# A nanobody against a Capnocytophaga barstar domain

The target is a barstar (barnase inhibitor) domain-containing protein from Capnocytophaga.

Target sequence: MSTYIRKNALEFHVDLRNVNNERAFLSKMKETFALPDYFGYTLDGLDDCMQSLDWIEHQHVLAKFYHLDDLREHNEALYGEIRKSLDLYRTYWAGNPDPDKNVQFEY

Starting nanobody, numbered sequentially along its chain: EVQLVESGGGQVETGGSLRLSCQASGSISSIRLVAWFRQRPGKEREFVATIFIGDGDATYGSSVKGRFTISRDNAKSTVYLQMNSLKPEDTAVYYCYAALDFGQSWGQGTQVTVSS

Modelled complex:
Amino acid sequence: MSTYIRKNALEFHVDLRNVNNERAFLSKMKETFALPDYFGYTLDGLDDCMQSLDWIEHQHVLAKFYHLDDLREHNEALYGEIRKSLDLYRTYWAGNPDPDKNVQFEY
Amino acid sequence: EVQLVESGGGQVETGGSLRLSCQASGSISSIRLVAWFRQRPGKEREFVATIFIGDGDATYGSSVKGRFTISRDNAKSTVYLQMNSLKPEDTAVYYCYAALDFGQSWGQGTQVTVSS
């Protein structure tokens, strides 16, 4: 179970241990965040979705990513891609771009 | 531990250009990316652009794409926002932001005013 509700926040939990390539990462994100049907399994498409989150109605969202550091030793290129995406999403939401939605990323 | 100082704001006519600067000091080796945000009158703060310090890869908000360019000069620890074809709706306080290895830092903001 990758989605939890706790006091005032909807939590998403992404376990990266079995993510060994870009498509596996995109599929994990699709499943975990229930990305819309128009999601085309590209990093650009993921960026668009993660900087919108408009299908998620909760006001407070917390996205937690686990075992990202494990990738650095075994797949540095994929680690770099994923870390870069997460840095971007955390940055986008740090500016409070939506008065009705607060989104935090932990990784 | 990282300080950000914006400069280059001011008043300009519609269709004009301005260049904003964000100079970083302190533990600058910890900076992963720098971004610009803005807060228009009566609106929430919004994402404008970001640049990754390591490779220069840049991303833009839809309202500024094609008109604004973010760039870096790592030797000067400075990030720039070139704003062209300015419109009255670009009037805002512009903030520099840095994402660090751990944590983040915000500048104090610089006012941009675009007159008709």

All structures and outcomes here were computed, and none was measured experimentally.

## CDR1 and CDR2 along the target helix

The first variant carried R32G. The binder's R32, in CDR1, formed a salt bridge with target D87 and lay against target R83 despite their shared positive charge. Predicted binding was greatly diminished. The variant had no reliable pose, probably because glycine removed the side chain's contacts and loosened the loop.

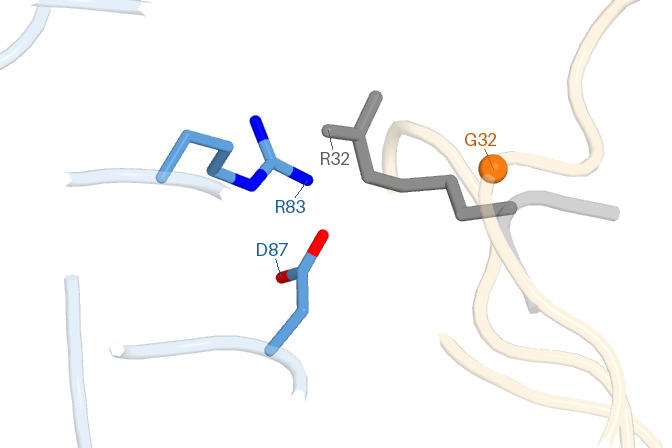
R32G near target R83 and D87, with the old side chain in gray, the new in orange and target residues in blue. Throughout, dashed lines are the polar contacts of just the one model drawn; only those that persist from model to model count as bonds in the text.

Next came L33V, T50D and T59F. The binder's L33 rested on target D87 and T91, while in CDR2, T50 grazed target L88 and T91, and T59 grazed L88. The predicted effect was strongly unfavorable, with no dependable pose. Burying an aspartate beside a leucine may have been costly, but the three substitutions could not be separated.

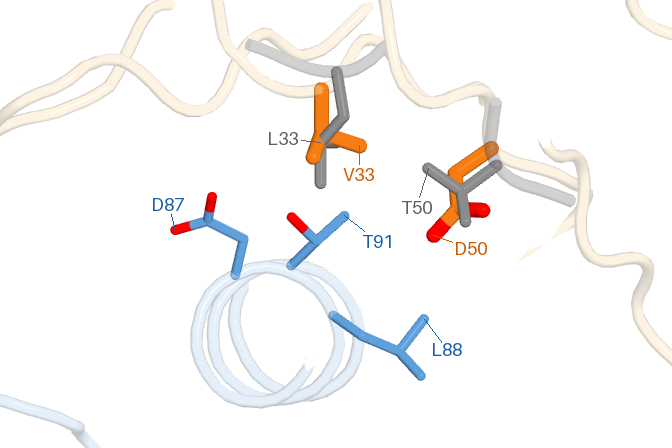
L33V and T50D beside target D87, L88 and T91.

R32Q and D55E altered the binder's salt bridges to target D87 and K84, respectively. The model estimated that binding fell sharply, and it could not place the nanobody with confidence. Glutamine lacks arginine's charge and glutamate reaches farther than aspartate, so either pairing could have suffered.

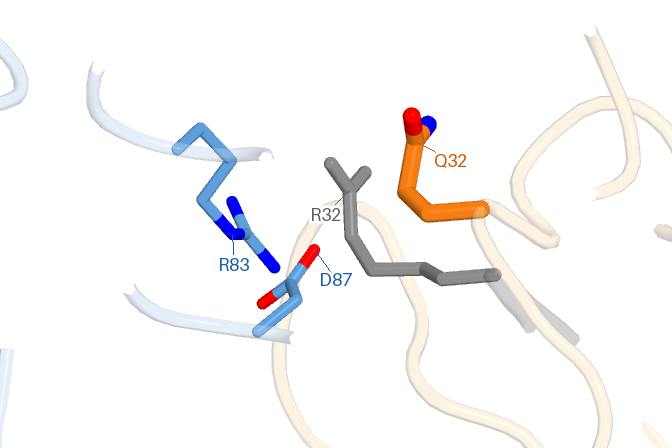
R32Q next to target R83 and D87.

A35G and F52R replaced a binder alanine that brushed target T91 and a CDR2 ring that lay on target K84 and D87. Predicted binding moved far below the running best, again without a settled pose. Arginine near K84 might be repelled, and glycine might destabilize the binder's strand.

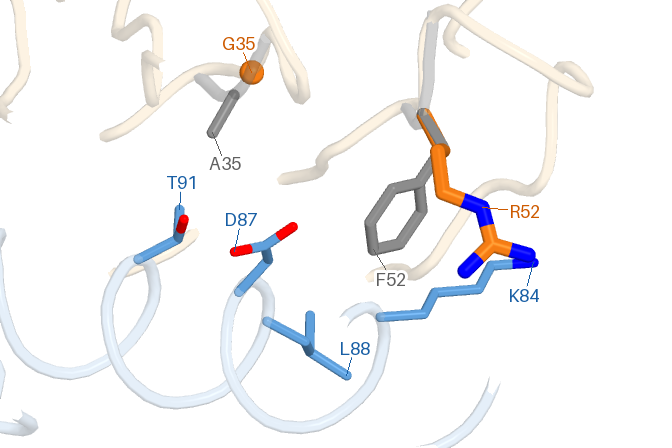
F52R and A35G laid onto the earlier design's pose, with target K84, D87, L88 and T91.

F52Y added a hydroxyl to that same ring over target K84 and D87. Predicted engagement was reduced relative to the running best. Y52 kept K84 but left D87, and binder R32 lost its packing against target R83 and D87. The hydroxyl may have shifted the fit of both loops.

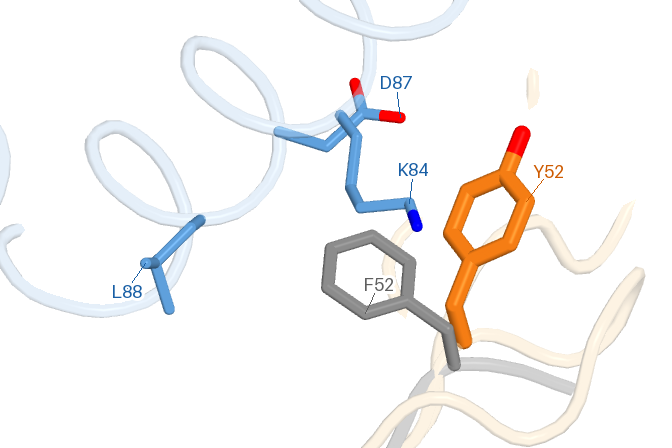
F52Y with target K84, D87 and L88.

## CDR3 and the charged contacts

Q104E changed a CDR3 residue that only skimmed target A94. This variant was predicted to outperform the starting design and became the running best. E104 still made little contact, but binder L100 and G103 gained backbone hydrogen bonds to target R90. The benefit was probably indirect, perhaps through the loop's shape or added negative charge in that arginine's vicinity.

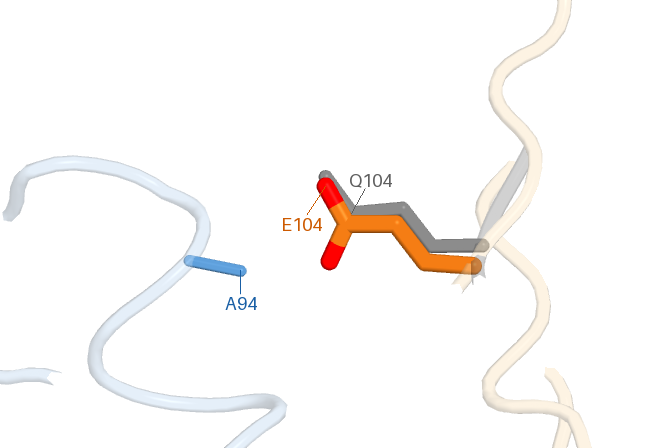
Q104E near target A94.

L100M was examined next, at a binder position that held target R90 through its backbone. Predicted binding was essentially unaffected, and leucine stayed. M100 kept the bond, as expected for a contact that needs no particular side chain. The bond from binder G103 to R90 disappeared at no evident cost.

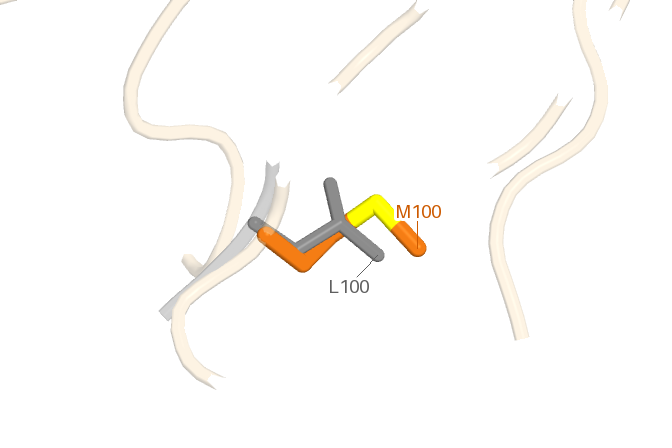
L100M, with no target residue close enough to be drawn.

R32N shortened the binder side chain that touched target R83 and bridged to D87. Its predicted effect was unfavorable. N32 hydrogen-bonded to D87, and binder F37 gained contact with target A94. In this setting, a neutral hydrogen bond apparently did not make up for the arginine's contacts.

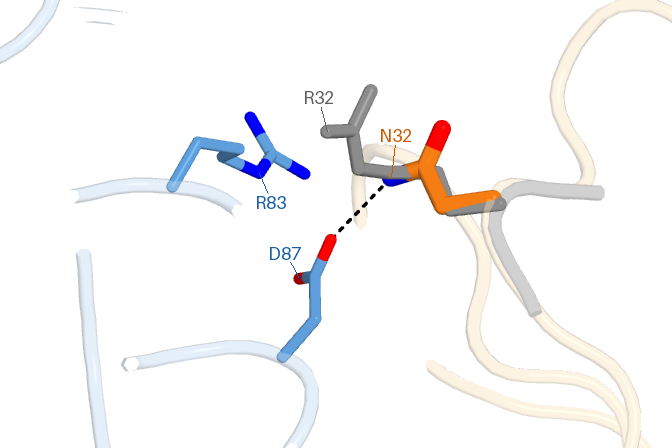
R32N beside target R83 and D87.

D57G removed a CDR2 carboxylate that lay against target K84 and formed a salt bridge with it. The model estimated a large loss of binding. G57 made no lasting contact, and binder L100 and G103 both released target R90. The K84 salt bridge may therefore help position the whole nanobody.

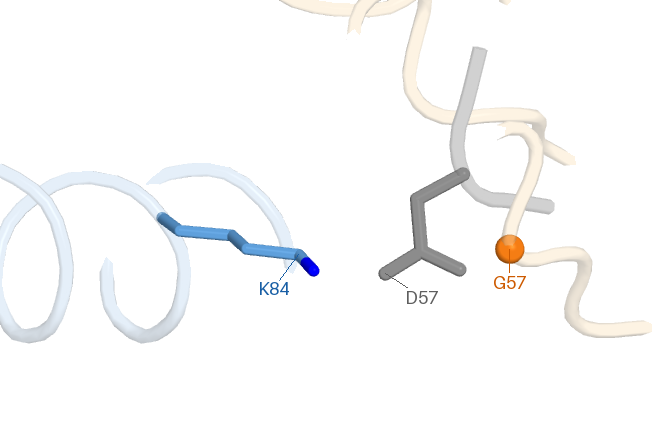
D57G near target K84.

R32Y, F52Y and D101E came together. Binder R32 had met target R83 and D87, F52 had rested on target K84, and D101 had a backbone hydrogen bond to R83. Predicted binding moved downward. Both tyrosines touched D87, with hydrogen bonds from Y32 to target R90 and from Y52 to D87, and binder T59 settled on target L88. However, E101 lost contact, and binder L100 and G103 let go of R90. The gains seemingly did not repay the disturbance to CDR3.

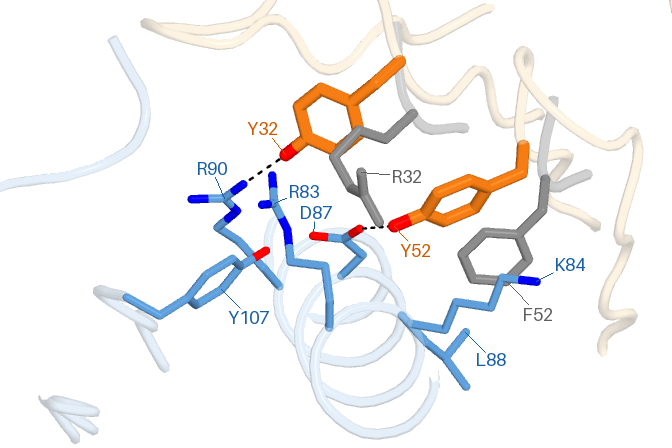
R32Y and F52Y among target R83, K84, D87, L88, R90 and Y107.

L33I, D57K and D101Q changed the binder leucine on target D87 and T91, the aspartate paired with target K84, and the residue whose backbone held target R83. Predicted engagement was greatly reduced. I33 and Q101 preserved their contacts, but K57 had none, and binder G103 lost its bond to target R90. Placing lysine opposite lysine was the likeliest cause, consistent with the cost of D57G.

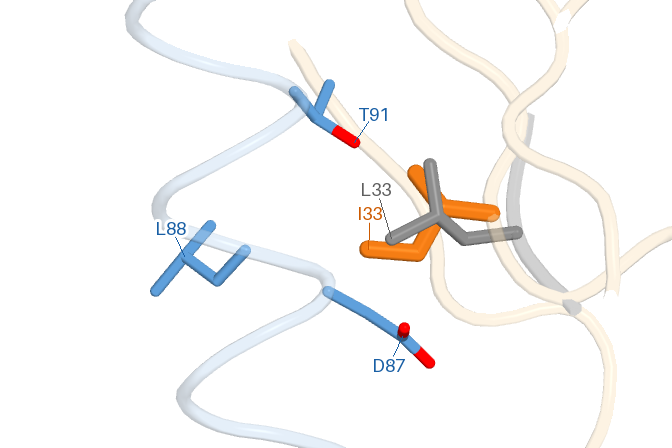
L33I with target D87, L88 and T91.

## The surface around target L88, T91 and A94

Y97W enlarged the ring at the base of CDR3 that sat on target T91 and A94. The variant was predicted to fall far short of the running best. No trustworthy pose emerged, which suggested that tryptophan was too bulky for this space.

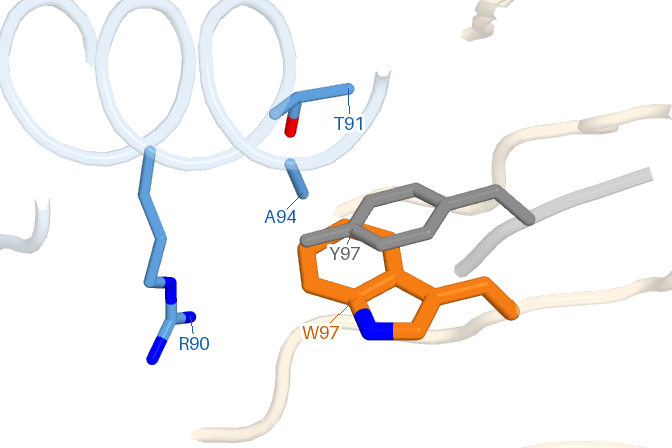
Y97W near target R90, T91 and A94.

Y97F removed the hydroxyl from that ring, while A99L extended a binder alanine that scarcely reached target R90 and T91. Predicted binding was enhanced, and both substitutions joined Q104E in the running best. F97 retained T91 and A94, L99 pressed against target D87 and R90, and binder W106 gained target G95. Backbone bonds from binder L100 to R90 and from D101 to target R83 were lost. Fuller nonpolar packing plausibly outweighed these losses, though neither substitution was tested alone.

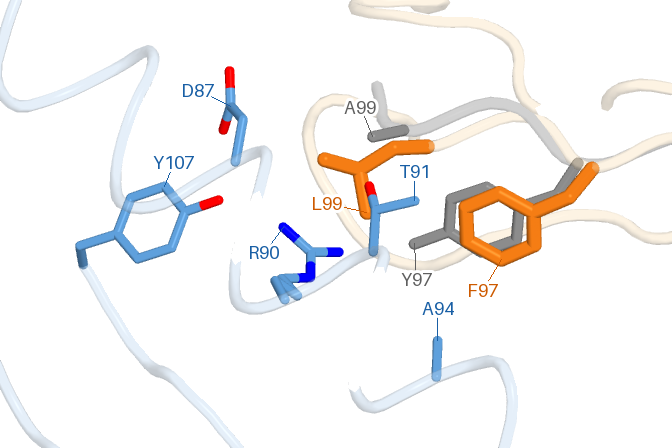
Y97F and A99L with target D87, R90, T91, A94 and Y107.

R32N returned, accompanied by V34I and T59E. Binder R32 still engaged target R83 and D87, whereas V34 and T59 had no consistent contacts. The predicted effect was favorable, and all three were carried forward. N32 hardly touched the target and I34 made no steady contact, but E59 lay on target L88, despite the nearby negative charge of target D47. Binder D101 gained a salt bridge to R83, L100 regained its bond to target R90, and E44 reached target P97, while F52 lost contact with D87.

Removing R32 may have freed R83 to pair with D101. Since R32N alone had lowered predicted binding earlier, its value probably depended on the accompanying substitutions or the remodelled CDR3.

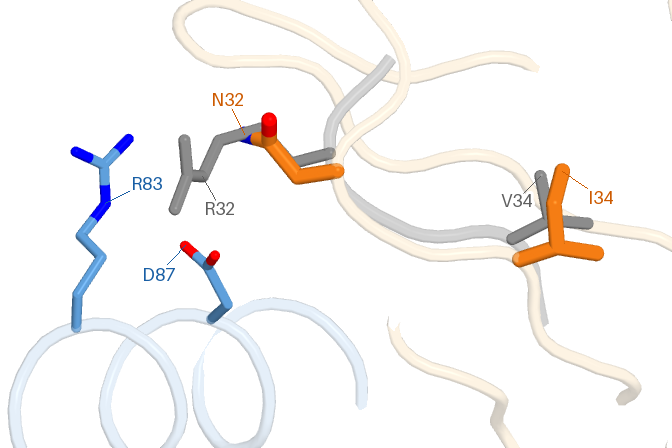
R32N and V34I, with target R83 and D87.

D55E, E59D and L99G altered the binder's salt bridge to target K84, its contact with target L88, and its packing on target D87 and R90. The model estimated a steep drop in binding and gave no reliable pose. Losing the leucine was a plausible cause, although D55E had also been present in an earlier variant that fared as badly.

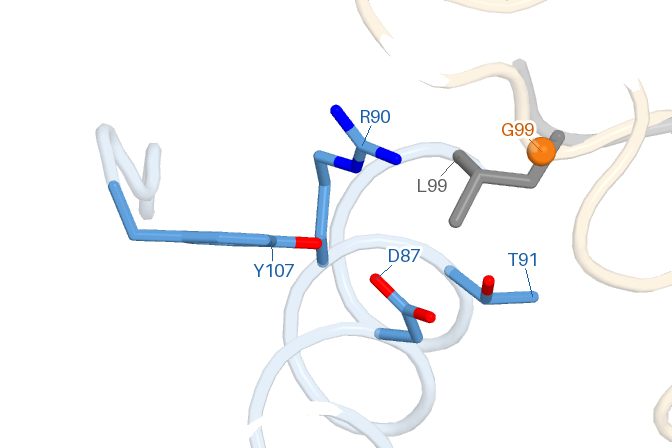
L99G near target D87, R90, T91 and Y107.

## The CDR contacts across the helix

D57I, F97E and D101P replaced the binder's aspartate paired with target K84, its ring on target T91 and A94, and its aspartate holding target R83 and R90. Predicted binding moved sharply downward, leaving the pose uncertain. Each could have hurt: isoleucine cannot form a salt bridge, glutamate put charge on a largely nonpolar patch, and proline both removed a charge and constrained CDR3.

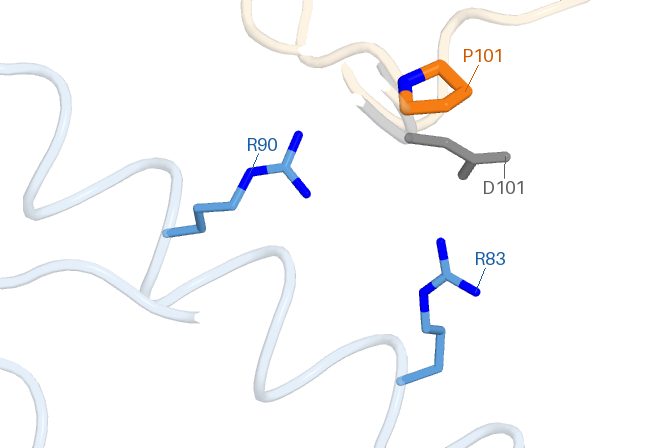
D101P laid onto the earlier design's pose, with target R83 and R90.

L33Q and F52M changed the binder residues resting on target D87 and T91 and on target K84, respectively. Predicted engagement was far below the running best, with no convincing pose. These more flexible side chains, one of them polar, may have covered the helix less snugly.

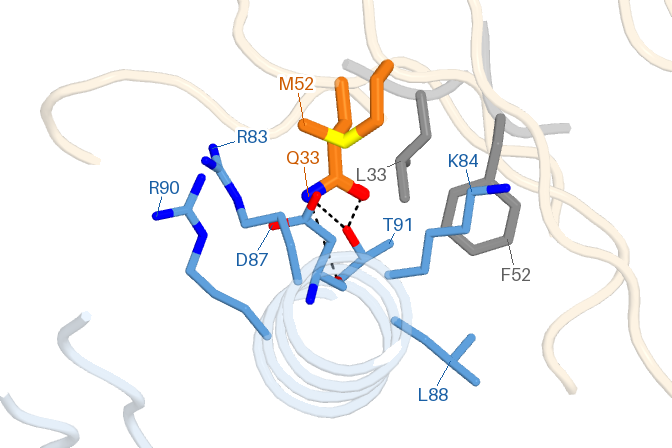
L33Q and F52M with target R83, K84, D87, L88, R90 and T91.

F102V shrank a CDR3 side chain that only brushed target R90. The variant was predicted to perform like the running best, and phenylalanine was kept. V102 made similarly faint contact, so the ring probably contributed little.

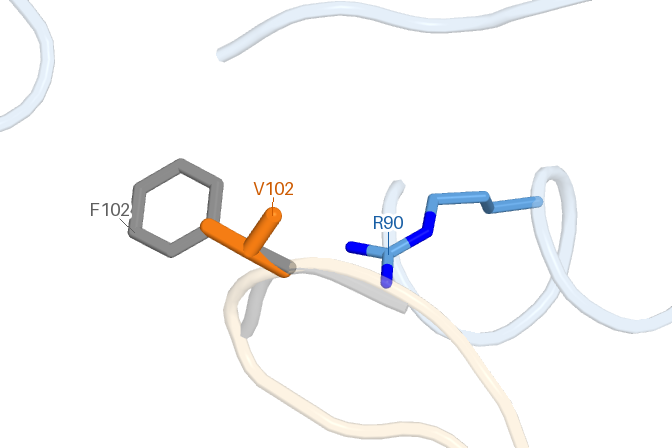
F102V near target R90.

E59T and F97Y restored the binder's original residues at positions touching target L88 (near D47) and target T91 and A94, respectively. Predicted binding was diminished. T59 kept L88, but Y97 held only T91. Binder E44 lost target P97 and P99, and L100 lost its bond to target R90, although F37 gained A94 and F52 gained L88. The nanobody apparently shifted, and either reversal could have been responsible.

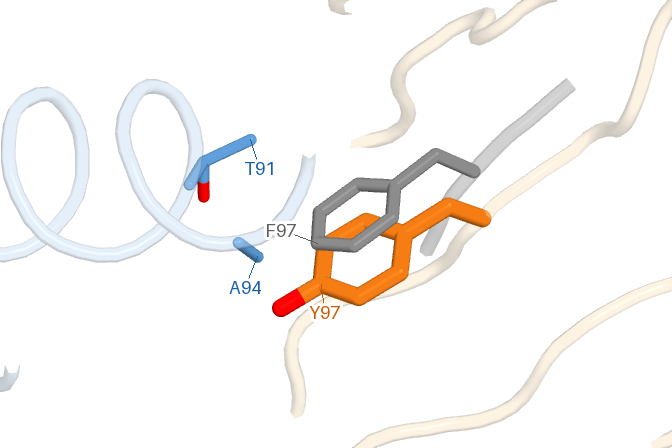
F97Y beside target T91 and A94.

## The whole interface

The overall best design carried R32N, V34I, T59E, Y97F, A99L and Q104E. It was predicted to bind far better than the start, with a confidently modelled interface.

Final sequence: EVQLVESGGGQVETGGSLRLSCQASGSISSINLIAWFRQRPGKEREFVATIFIGDGDAEYGSSVKGRFTISRDNAKSTVYLQMNSLKPEDTAVYYCFALLDFGESWGQGTQVTVSS

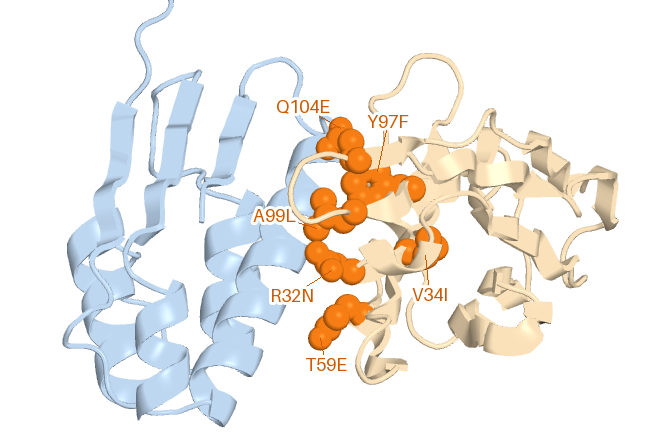
The final complex, with the target in pale blue, the binder in pale orange and side chains that differ from the start as orange spheres.

The predictions favored acidic binder residues opposite the helix's positive charges: D55 and D57 at target K84, and D101 at target R83. The evidence was clearest for D57. They also favored a CDR3 backbone able to hydrogen-bond to target R90, which E104 appeared to assist indirectly. The side chains at binder positions 100 and 102 tolerated the replacements tried.

For packing, the predictions favored well-fitting nonpolar side chains, with binder L33 and L99 around target D87, F52 on K84, and F97 on T91 and A94. Binder E59 covered target L88, though its own contribution was never isolated. Framework residues F37, E44, R45, F47 and W106 met the target from T91 to P99 but were never varied.

The predictions argued against removing or reversing the charge at binder position 57, and against tryptophan at 97, tyrosine at 52 or glycine at 32. Giving up R32 was favored only alongside other substitutions, in a design where D101 paired with target R83.